# Mutating a minibinder against sulfite reductase

The target was sulfite reductase from Alphaproteobacteria, possibly a single domain of it.

Target sequence: MTRRYTPKVVTANRLLAGDAVWLTEDDTWSTDMAEAELIEDEAHAQMRLLHAQSRPHEVVGAYLTDAAPGHDGPRPVHFREEFRTRGPSNRFHGKQAEG

Starting binder: GPPRATPADLELLTEMYRFVVREYPDDAELVRQADEFYDAIREHGNANLFYFFIASVIGDLIDDPADLAALLDAHNAGDVAEQRRIFERVLVNR

Computed backbone of the complex, before any changes:
């Protein structure tokens, strides 16, 4: 059975800061998934992914992931994407509390 | 500035990365994501990127959200031995 296309967002991580970001329709990277471009066309999604992957000095690990329309913008569908929106709690990596 | 990956973090990252590319060599997107995160973490030492290697790359392979949560909690606690134990139990020795 073939899977139907579902709406996607492009997500990645900033190279230097490391935080999760989402590609907006204005070609900016936002830390708020609700600001992501929700892409409902497969060919457009592939083009947006290629755009993101062409910027390796800004972001790493860019990929398309399922997202659902929400009242205030795209929302995560998969549990790993929920974990990405929460990010790390940096309590115990060396000097994290002290800078 | 973001927290630095320790030598123990980098050793575990390498173990996880090698597992992914050895066991899933035909999953081109997974391997590409793993390569990009691995190279960036090795070059820049950003422990936050290691969190997201676990959440995105390793998380794609985990079926039970409780297992991924436990692995990420161990990472946030800085407990490399616990991270390795969970990774081995859930993926290597499943």
């Amino acid at each position: 059975m073939t899977r139907r296309y579902t709406p996607k967002v492009v997500t990645a991580n900033r190279l230097l800061a490391g935080d999760a970001v989402w590609l907006t329709e204005d070609d900016t990277w936002s830390t708020d998934m609700a600001e992501a471009e929700l892409i409902e066309d497969e060919a457009h999604a592939q083009m947006r992914l290629l755009h993101a992957q062409s910027r390796p000095h800004e972001v790493v690990g860019a990929y398309l992931t399922d997202a659902a329309p929400g009242h205030d913008g795209p929302r995560p569908v998969h549990f790993r994407e929920e974990f990405r929106t929460r990010g790390p709690s940096n309590r115990f990596h060396g000097k994290q509390a002290e800078g | 500035g973001p927290p630095r990956a320790t030598p123990a973090d980098l050793e575990l990252l390498t173990e996880m990365y090698r597992f992914v590319v050895r066991e899933y060599p035909d999953d081109a997107e997974l391997v590409r994501q793993a390569d990009e995160f691995y190279d960036a973490i090795r070059e820049h030492g950003n422990a936050n990127l290691f969190y997201f290697f676990i959440a995105s790359v390793i998380g794609d392979l985990i079926d039970d959200p409780a297992d991924l949560a436990a692995l990420l909690d161990a990472h946030n606690a800085g407990d490399v031995a616990e991270q390795r134990r969970i990774f081995e139990r859930v993926l290597v020795n499943r």

All the structures and binding effects here came from computation rather than experiment.

## Variant 1

We begin with three binder mutations: S to E at position 56, G to A at 59 and D to S at 63. S56 had hydrogen-bonded to target Y63 and R84; the others only grazed the target.

Predicted affinity fell sharply. E56 formed a salt bridge with target R84 but also approached target E81, so repulsion may have contributed.

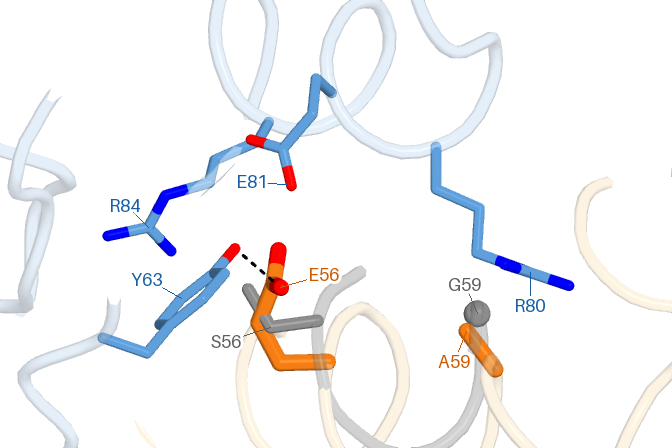
Binder S to E at 56 and G to A at 59 near target Y63, R80, E81 and R84, with old side chains gray, new ones orange and target residues blue. Here and below, any dashes link polar atoms that lie close in one sampled model; some don't hold up in repeat predictions, and the text doesn't count them.

## Variant 2

Next came D to E at position 9, off the interface, and L to Q at 49, where leucine rested against target N13 and G18.

This was a poorer predicted binder. Q49 hydrogen-bonded to the target backbone at R14 and L15, but that apparently did not repay the lost nonpolar packing.

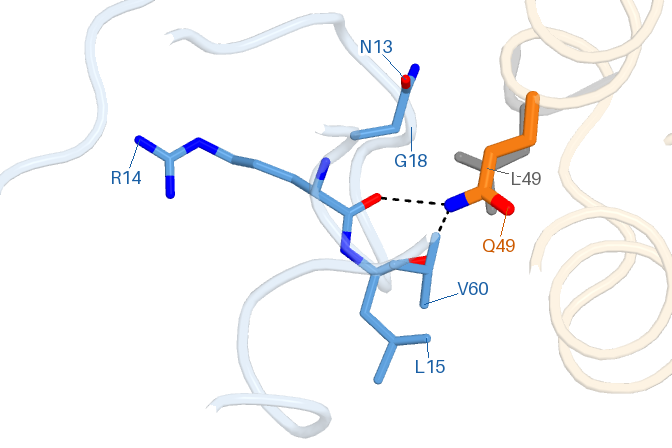
L to Q at 49, with target N13, R14, L15 and G18.

## Variant 3

This variant changed N to Y at position 46, F to Q at 52 and L to A at 68. N46 had bonded to the backbone of target L16 and A17, F52 spanned target N13, G18 to A20, R84, G87 and P88, and L68 met target F79, R80 and F83.

Computed binding went far down. Y46 lost the backbone bonds, Q52 kept only target N13, and A68 only target F83. Any of these losses could have mattered.

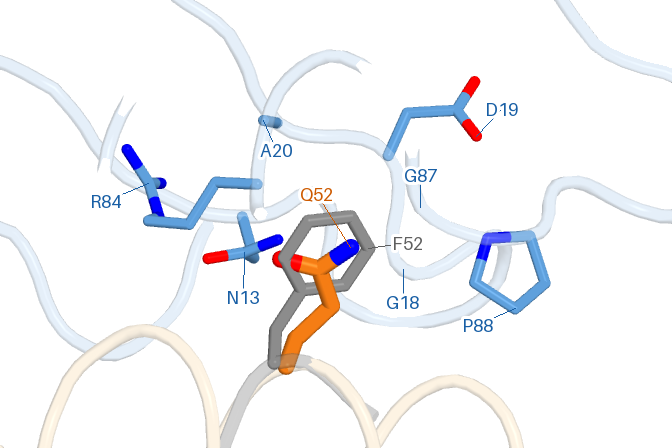
F to Q at 52, with target N13, A20, R84 and P88.

## Variant 4

Now take N to R at position 48, which lay against target G18 and P88, together with F to Y at 52, in that same broad patch.

Predicted affinity rose, and this pair became the incumbent, the best design so far and the base for further mutations. R48 hydrogen-bonded to the backbone of target A17, while Y52 preserved most of the ring's packing. Either might have supplied the gain.

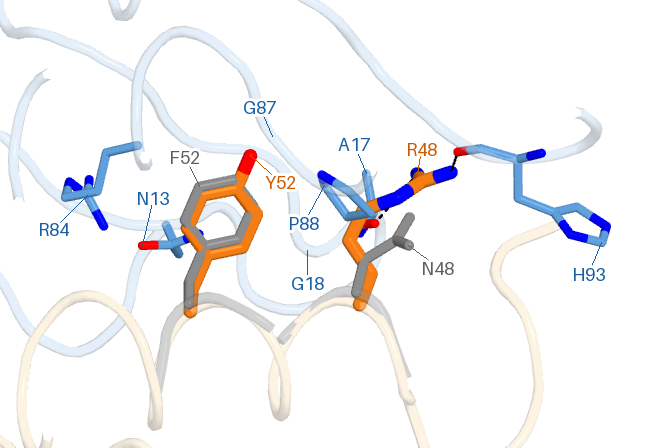
F to Y at 52 and N to R at 48, with target N13, A17, G18 and R84.

## Variant 5

The mutations were P to N at position 3, which brushed target H93, and Y to V at 52, whose ring reached from target N13 to P88.

The result was a much poorer predicted binder. V52 held only target N13 and R84, suggesting that valine was too small for the site.

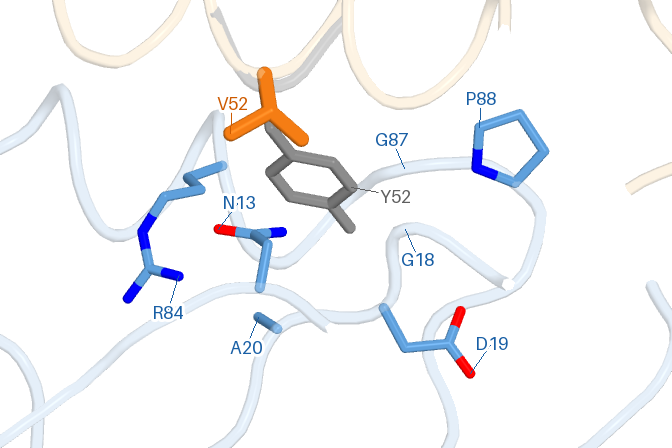
Y to V at 52, with target N13, A20, R84 and P88.

## Variant 6

Here Q went to R at position 33, against target Y63, and D to E at 60, which had a salt bridge with target R80.

Computed binding went up, and the incumbent took both mutations. R33 extended its packing to target G61, a possible benefit of length. E60 still touched target R80, though without the salt bridge.

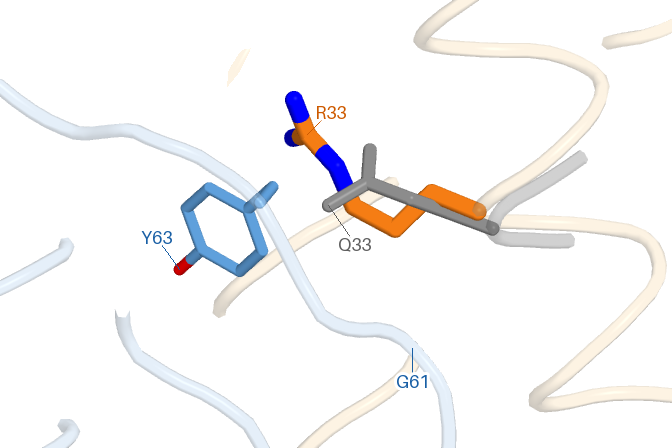
Q to R at 33, with target G61 and Y63.

## Variant 7

D to E at position 9, outside the interface, returned alongside P to A at 65, which sat on target F79.

Predicted affinity hardly moved, so the incumbent stayed. Alanine kept the F79 contact. The apparent tolerance of E9 also pointed to Q49 as the cause in variant 2.

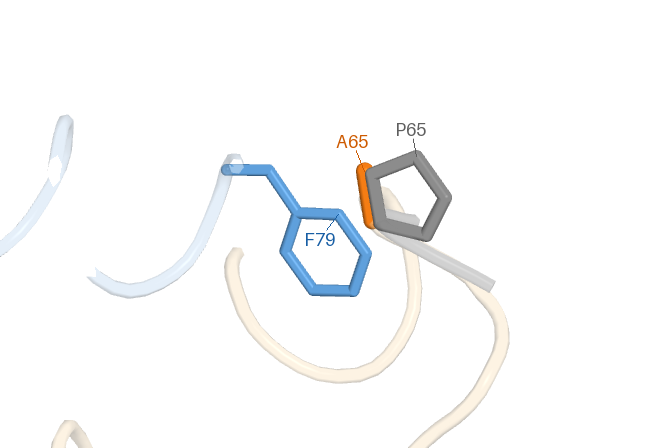
P to A at 65, with target F79.

## Variant 8

Consider R to M at position 42, which had no steady target contact, and S to D at 56, the partner of target Y63 and R84.

Computed binding went down. D56 gained a salt bridge with target R84 but let go of Y63. As with glutamate, charge seemed a poor substitute for the small hydroxyl.

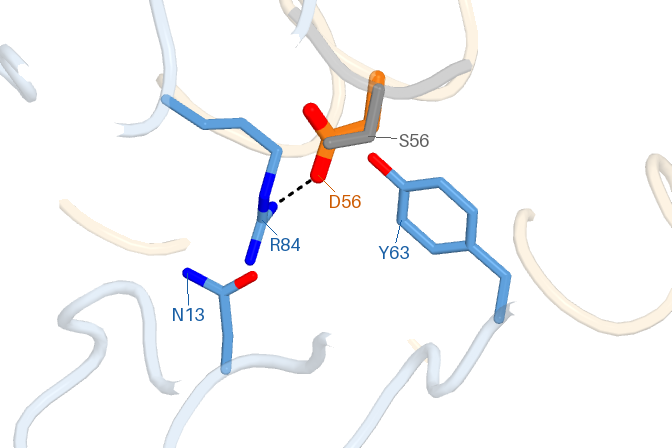
S to D at 56, with target N13, Y63 and R84.

## Variant 9

This one combined R to E at position 33, E to A at 36 and E to K at 60. R33 had covered target G61 and Y63, E36 bonded to the G61 backbone, and E60 leaned on target R80.

Predicted affinity dropped steeply. E33 and A36 scarcely reached the target, and K60 put a positive charge beside target R80. All three were plausible liabilities.

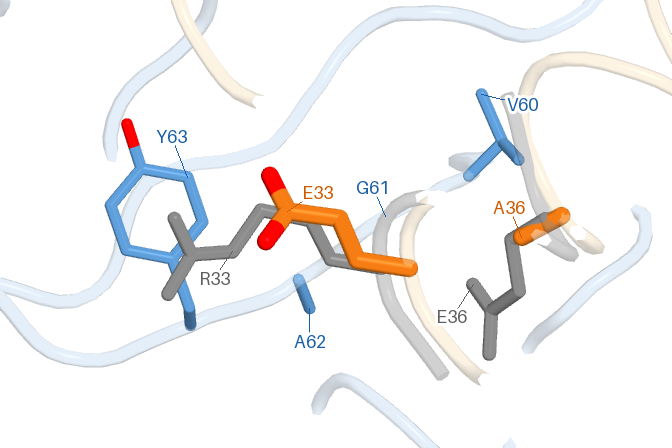
E to A at 36 and R to E at 33, with target G61 and Y63.

## Variant 10

We turn to A to E at position 55, lightly touching target R80 and R84, and N to W at 76, which contacted target P88 and bonded to the S89 backbone.

Computed binding stayed about level, leaving the incumbent in place. E55 paired with target R84 but neared E81, and W76 traded its hydrogen bond for packing on target H93. Gains and losses may have cancelled.

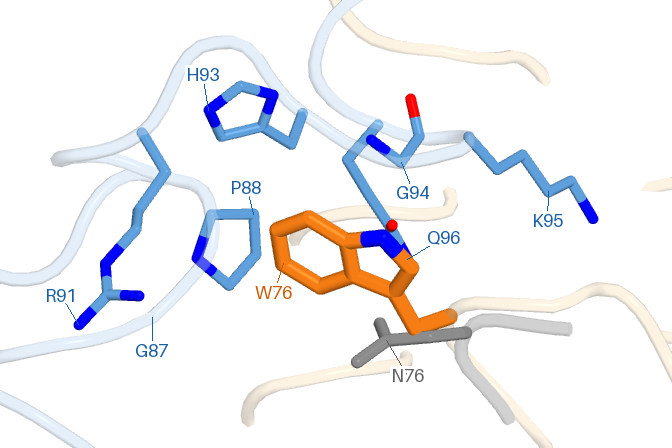
N to W at 76, with target P88, R91 and H93.

## Variant 11

R became M at position 32 and Y became V at 51. R32 had bonded to the backbone of target A62, and Y51 to that of target F83 and G87.

This was neither a better nor a poorer predicted binder, and it was set aside. Those bonds vanished, so they seemed dispensable, although V51 did pack against target F83.

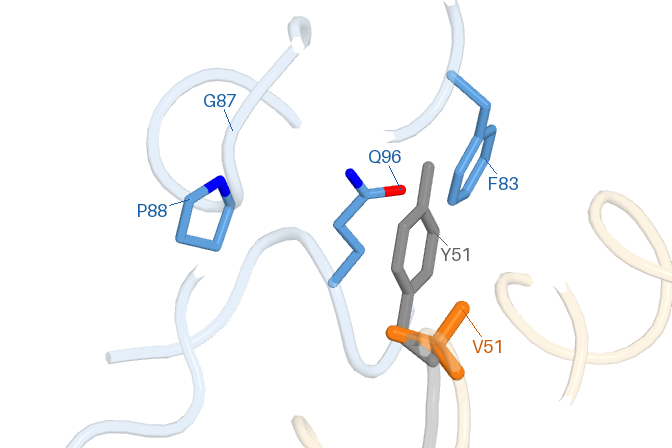
Y to V at 51, with target F83, G87 and P88.

## Variant 12

Next were E to K at position 29, E to F at 36 and S to G at 56. E29 had skimmed target A62 and Y63, E36 bonded to target G61, and S56 to target Y63 and R84.

Computed binding went down heavily. Neither F36 nor G56 had a side chain able to keep those hydrogen bonds, which likely explained much of the loss.

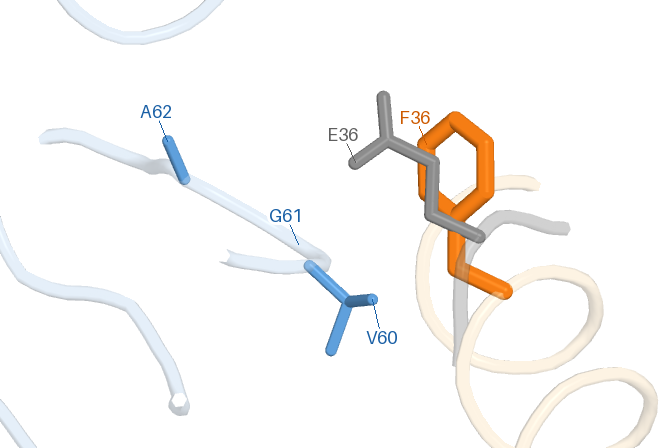
E to F at 36, with target V60, G61 and A62.

## Variant 13

P to A at position 65, on target F79, was now paired with A to V at 77, off the interface.

Predicted affinity was essentially unchanged, as was the incumbent. A65 again met target F79, so the proline ring appeared unnecessary.

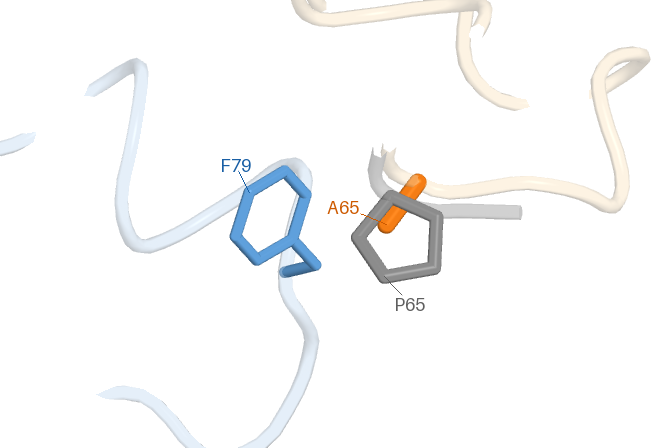
P to A at 65, with target F79.

## Variant 14

This variant carried R to L at position 32, E to F at 36 and Y to I at 52. R32 and E36 had bonded to the backbone of target A62 and G61, and Y52 lay across target N13, A20, R84, G87 and P88.

It was a far poorer predicted binder. Its placement on the target was too uncertain for contacts to explain why.

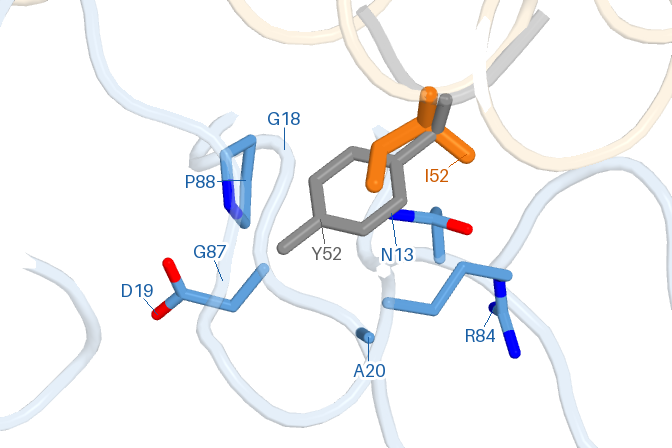
Y to I at 52, with target N13, A20, R84 and P88.

## Variant 15

Then came Y to W at position 52, E to K at 60 and L to K at 72. Y52 had occupied its usual patch, E60 touched target R80, and L72 touched target F83.

Predicted affinity plunged. W52 bonded to the backbone of target G18 but lost G87 and P88, K60 hardly touched target R80, and K72 set a charge against the nonpolar F83. Tryptophan could not be blamed alone.

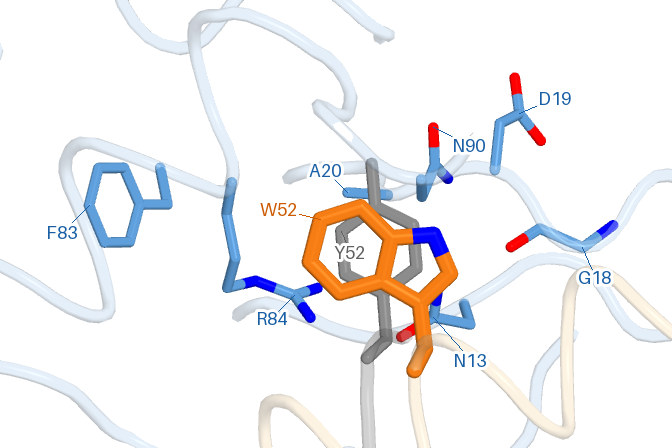
Y to W at 52, with target N13, G18, A20 and R84.

## Variant 16

Here we had Y to W at position 51, P to M at 65 and N to L at 76. Y51 had contacted target F83, G87 and P88, P65 target F79, and N76 target P88 and S89.

Computed binding held steady, and the incumbent remained. W51 and L76 gave up backbone bonds but stayed on target P88, while M65 added target F83. These positions seemed accommodating.

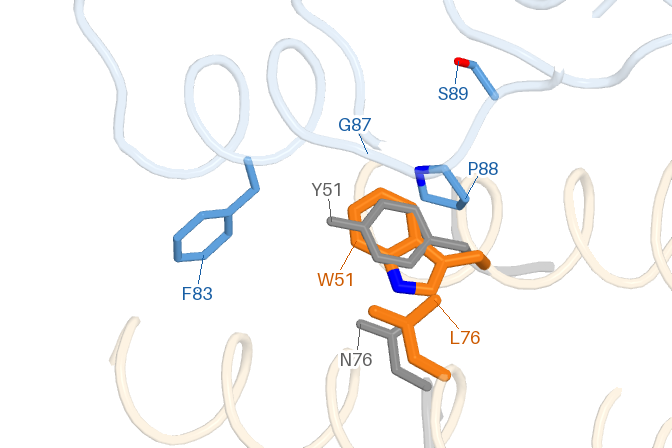
Y to W at 51 and N to L at 76, with target F83, G87, P88 and S89.

## Variant 17

The pair was R to Q at position 32, bonded to target A62, and E to A at 60, against target R80.

Predicted affinity barely changed, and neither was kept. Both new residues made only glancing contact, suggesting that an acid at 60 was optional.

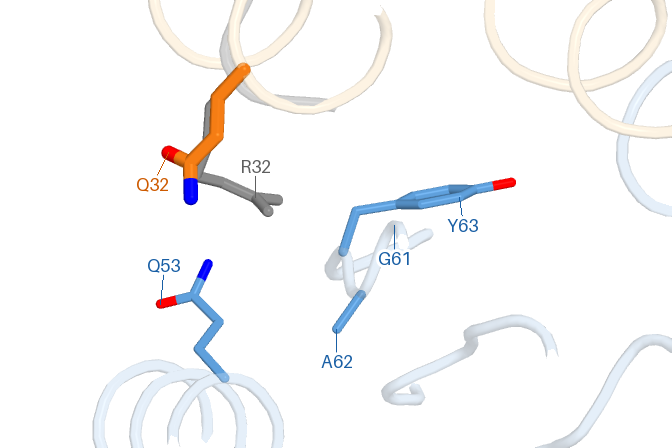
R to Q at 32, with target Q53 and A62.

## Variant 18

This variant changed E to L at position 36, H to A at 44 and D to S at 63. E36 had bonded to target G61, H44 rested on target L15 and L16, and D63 brushed target F79.

Down went computed binding. L36 touched target G61 without a hydrogen bond, and A44 no longer reached the leucines. Either loss could have been responsible.

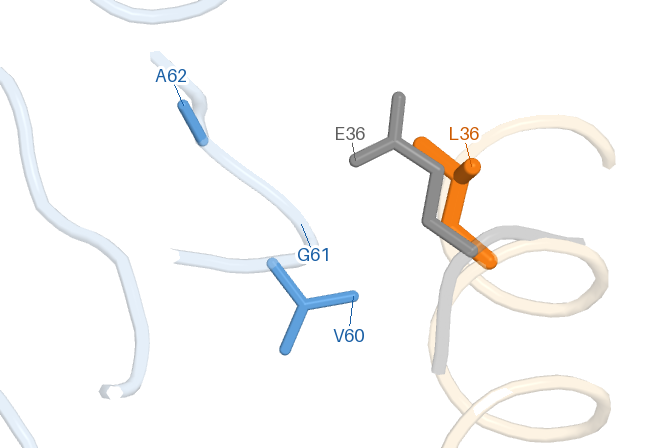
E to L at 36, with target V60, G61 and A62.

## Variant 19

Now consider H to Y at position 44, A to V at 55 and A to L at 69. H44 had met target L15 and L16, A55 grazed target R80 and R84, and A69 sat on target F83.

This was a better predicted binder and became the incumbent. Y44 stayed on the leucines, V55 packed against target R80, and L69 reached target N90 as well as F83. Binder Y51 also bonded to N90, and E60 formed a salt bridge with R80. Together, the larger side chains probably filled the interface more snugly.

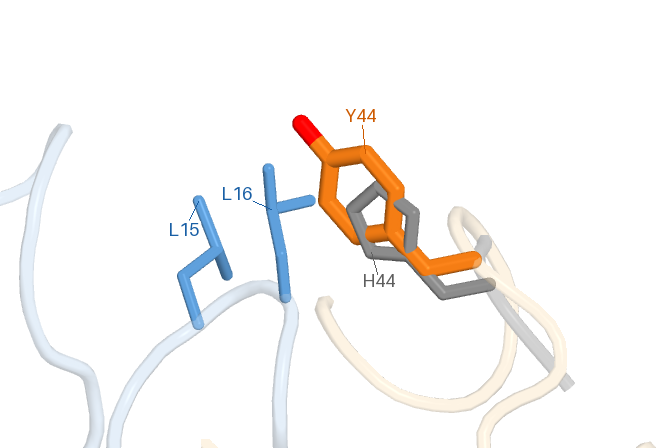
H to Y at 44, with target L15 and L16.

## What this target wants

The best design was variant 19, a far better predicted binder than the start, with a confidently modelled interface. It carried R33, Y44, R48, Y52, V55, E60 and L69.

Final binder: GPPRATPADLELLTEMYRFVVREYPDDAELVRRADEFYDAIREYGNARLFYYFIVSVIGELIDDPADLLALLDAHNAGDVAEQRRIFERVLVNR

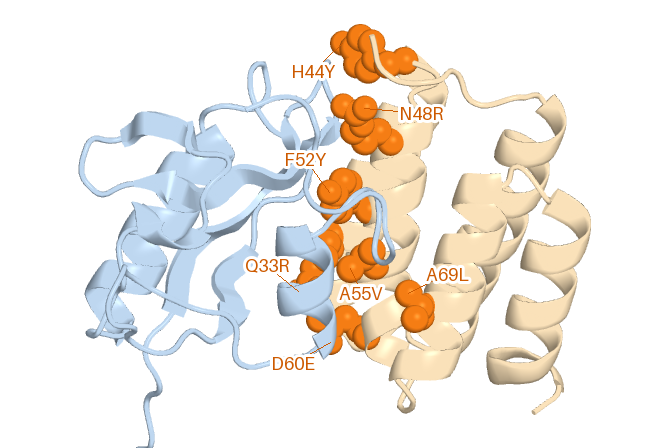
The final complex, with the target pale blue, the binder pale orange and side chains that differ from the start as orange spheres.

Most mutations came in groups, so preferences at single positions remained inferences. The predictions favored tyrosine or phenylalanine at binder position 52, spanning target N13, A20, R84 and G87. They favored serine at 56, hydrogen-bonding to target Y63 and R84, and glutamate at 36, bonding to the target G61 backbone. Every variant that departed from these choices lost predicted affinity.

Around that core, they favored a ring at 44 on target L15 and L16, leucine at 49 near target N13 and G18, valine at 55 on target R80, and leucines at 68 and 69 on target F83. Arginines at 33 and 48 arrived in improved variants, while 32, 51, 65 and 76 tolerated change.

The predictions argued against an acid at 56, even with a salt bridge, against lysine at 60 beside target R80, and against giving up packing at 49 or 52 for a new hydrogen bond.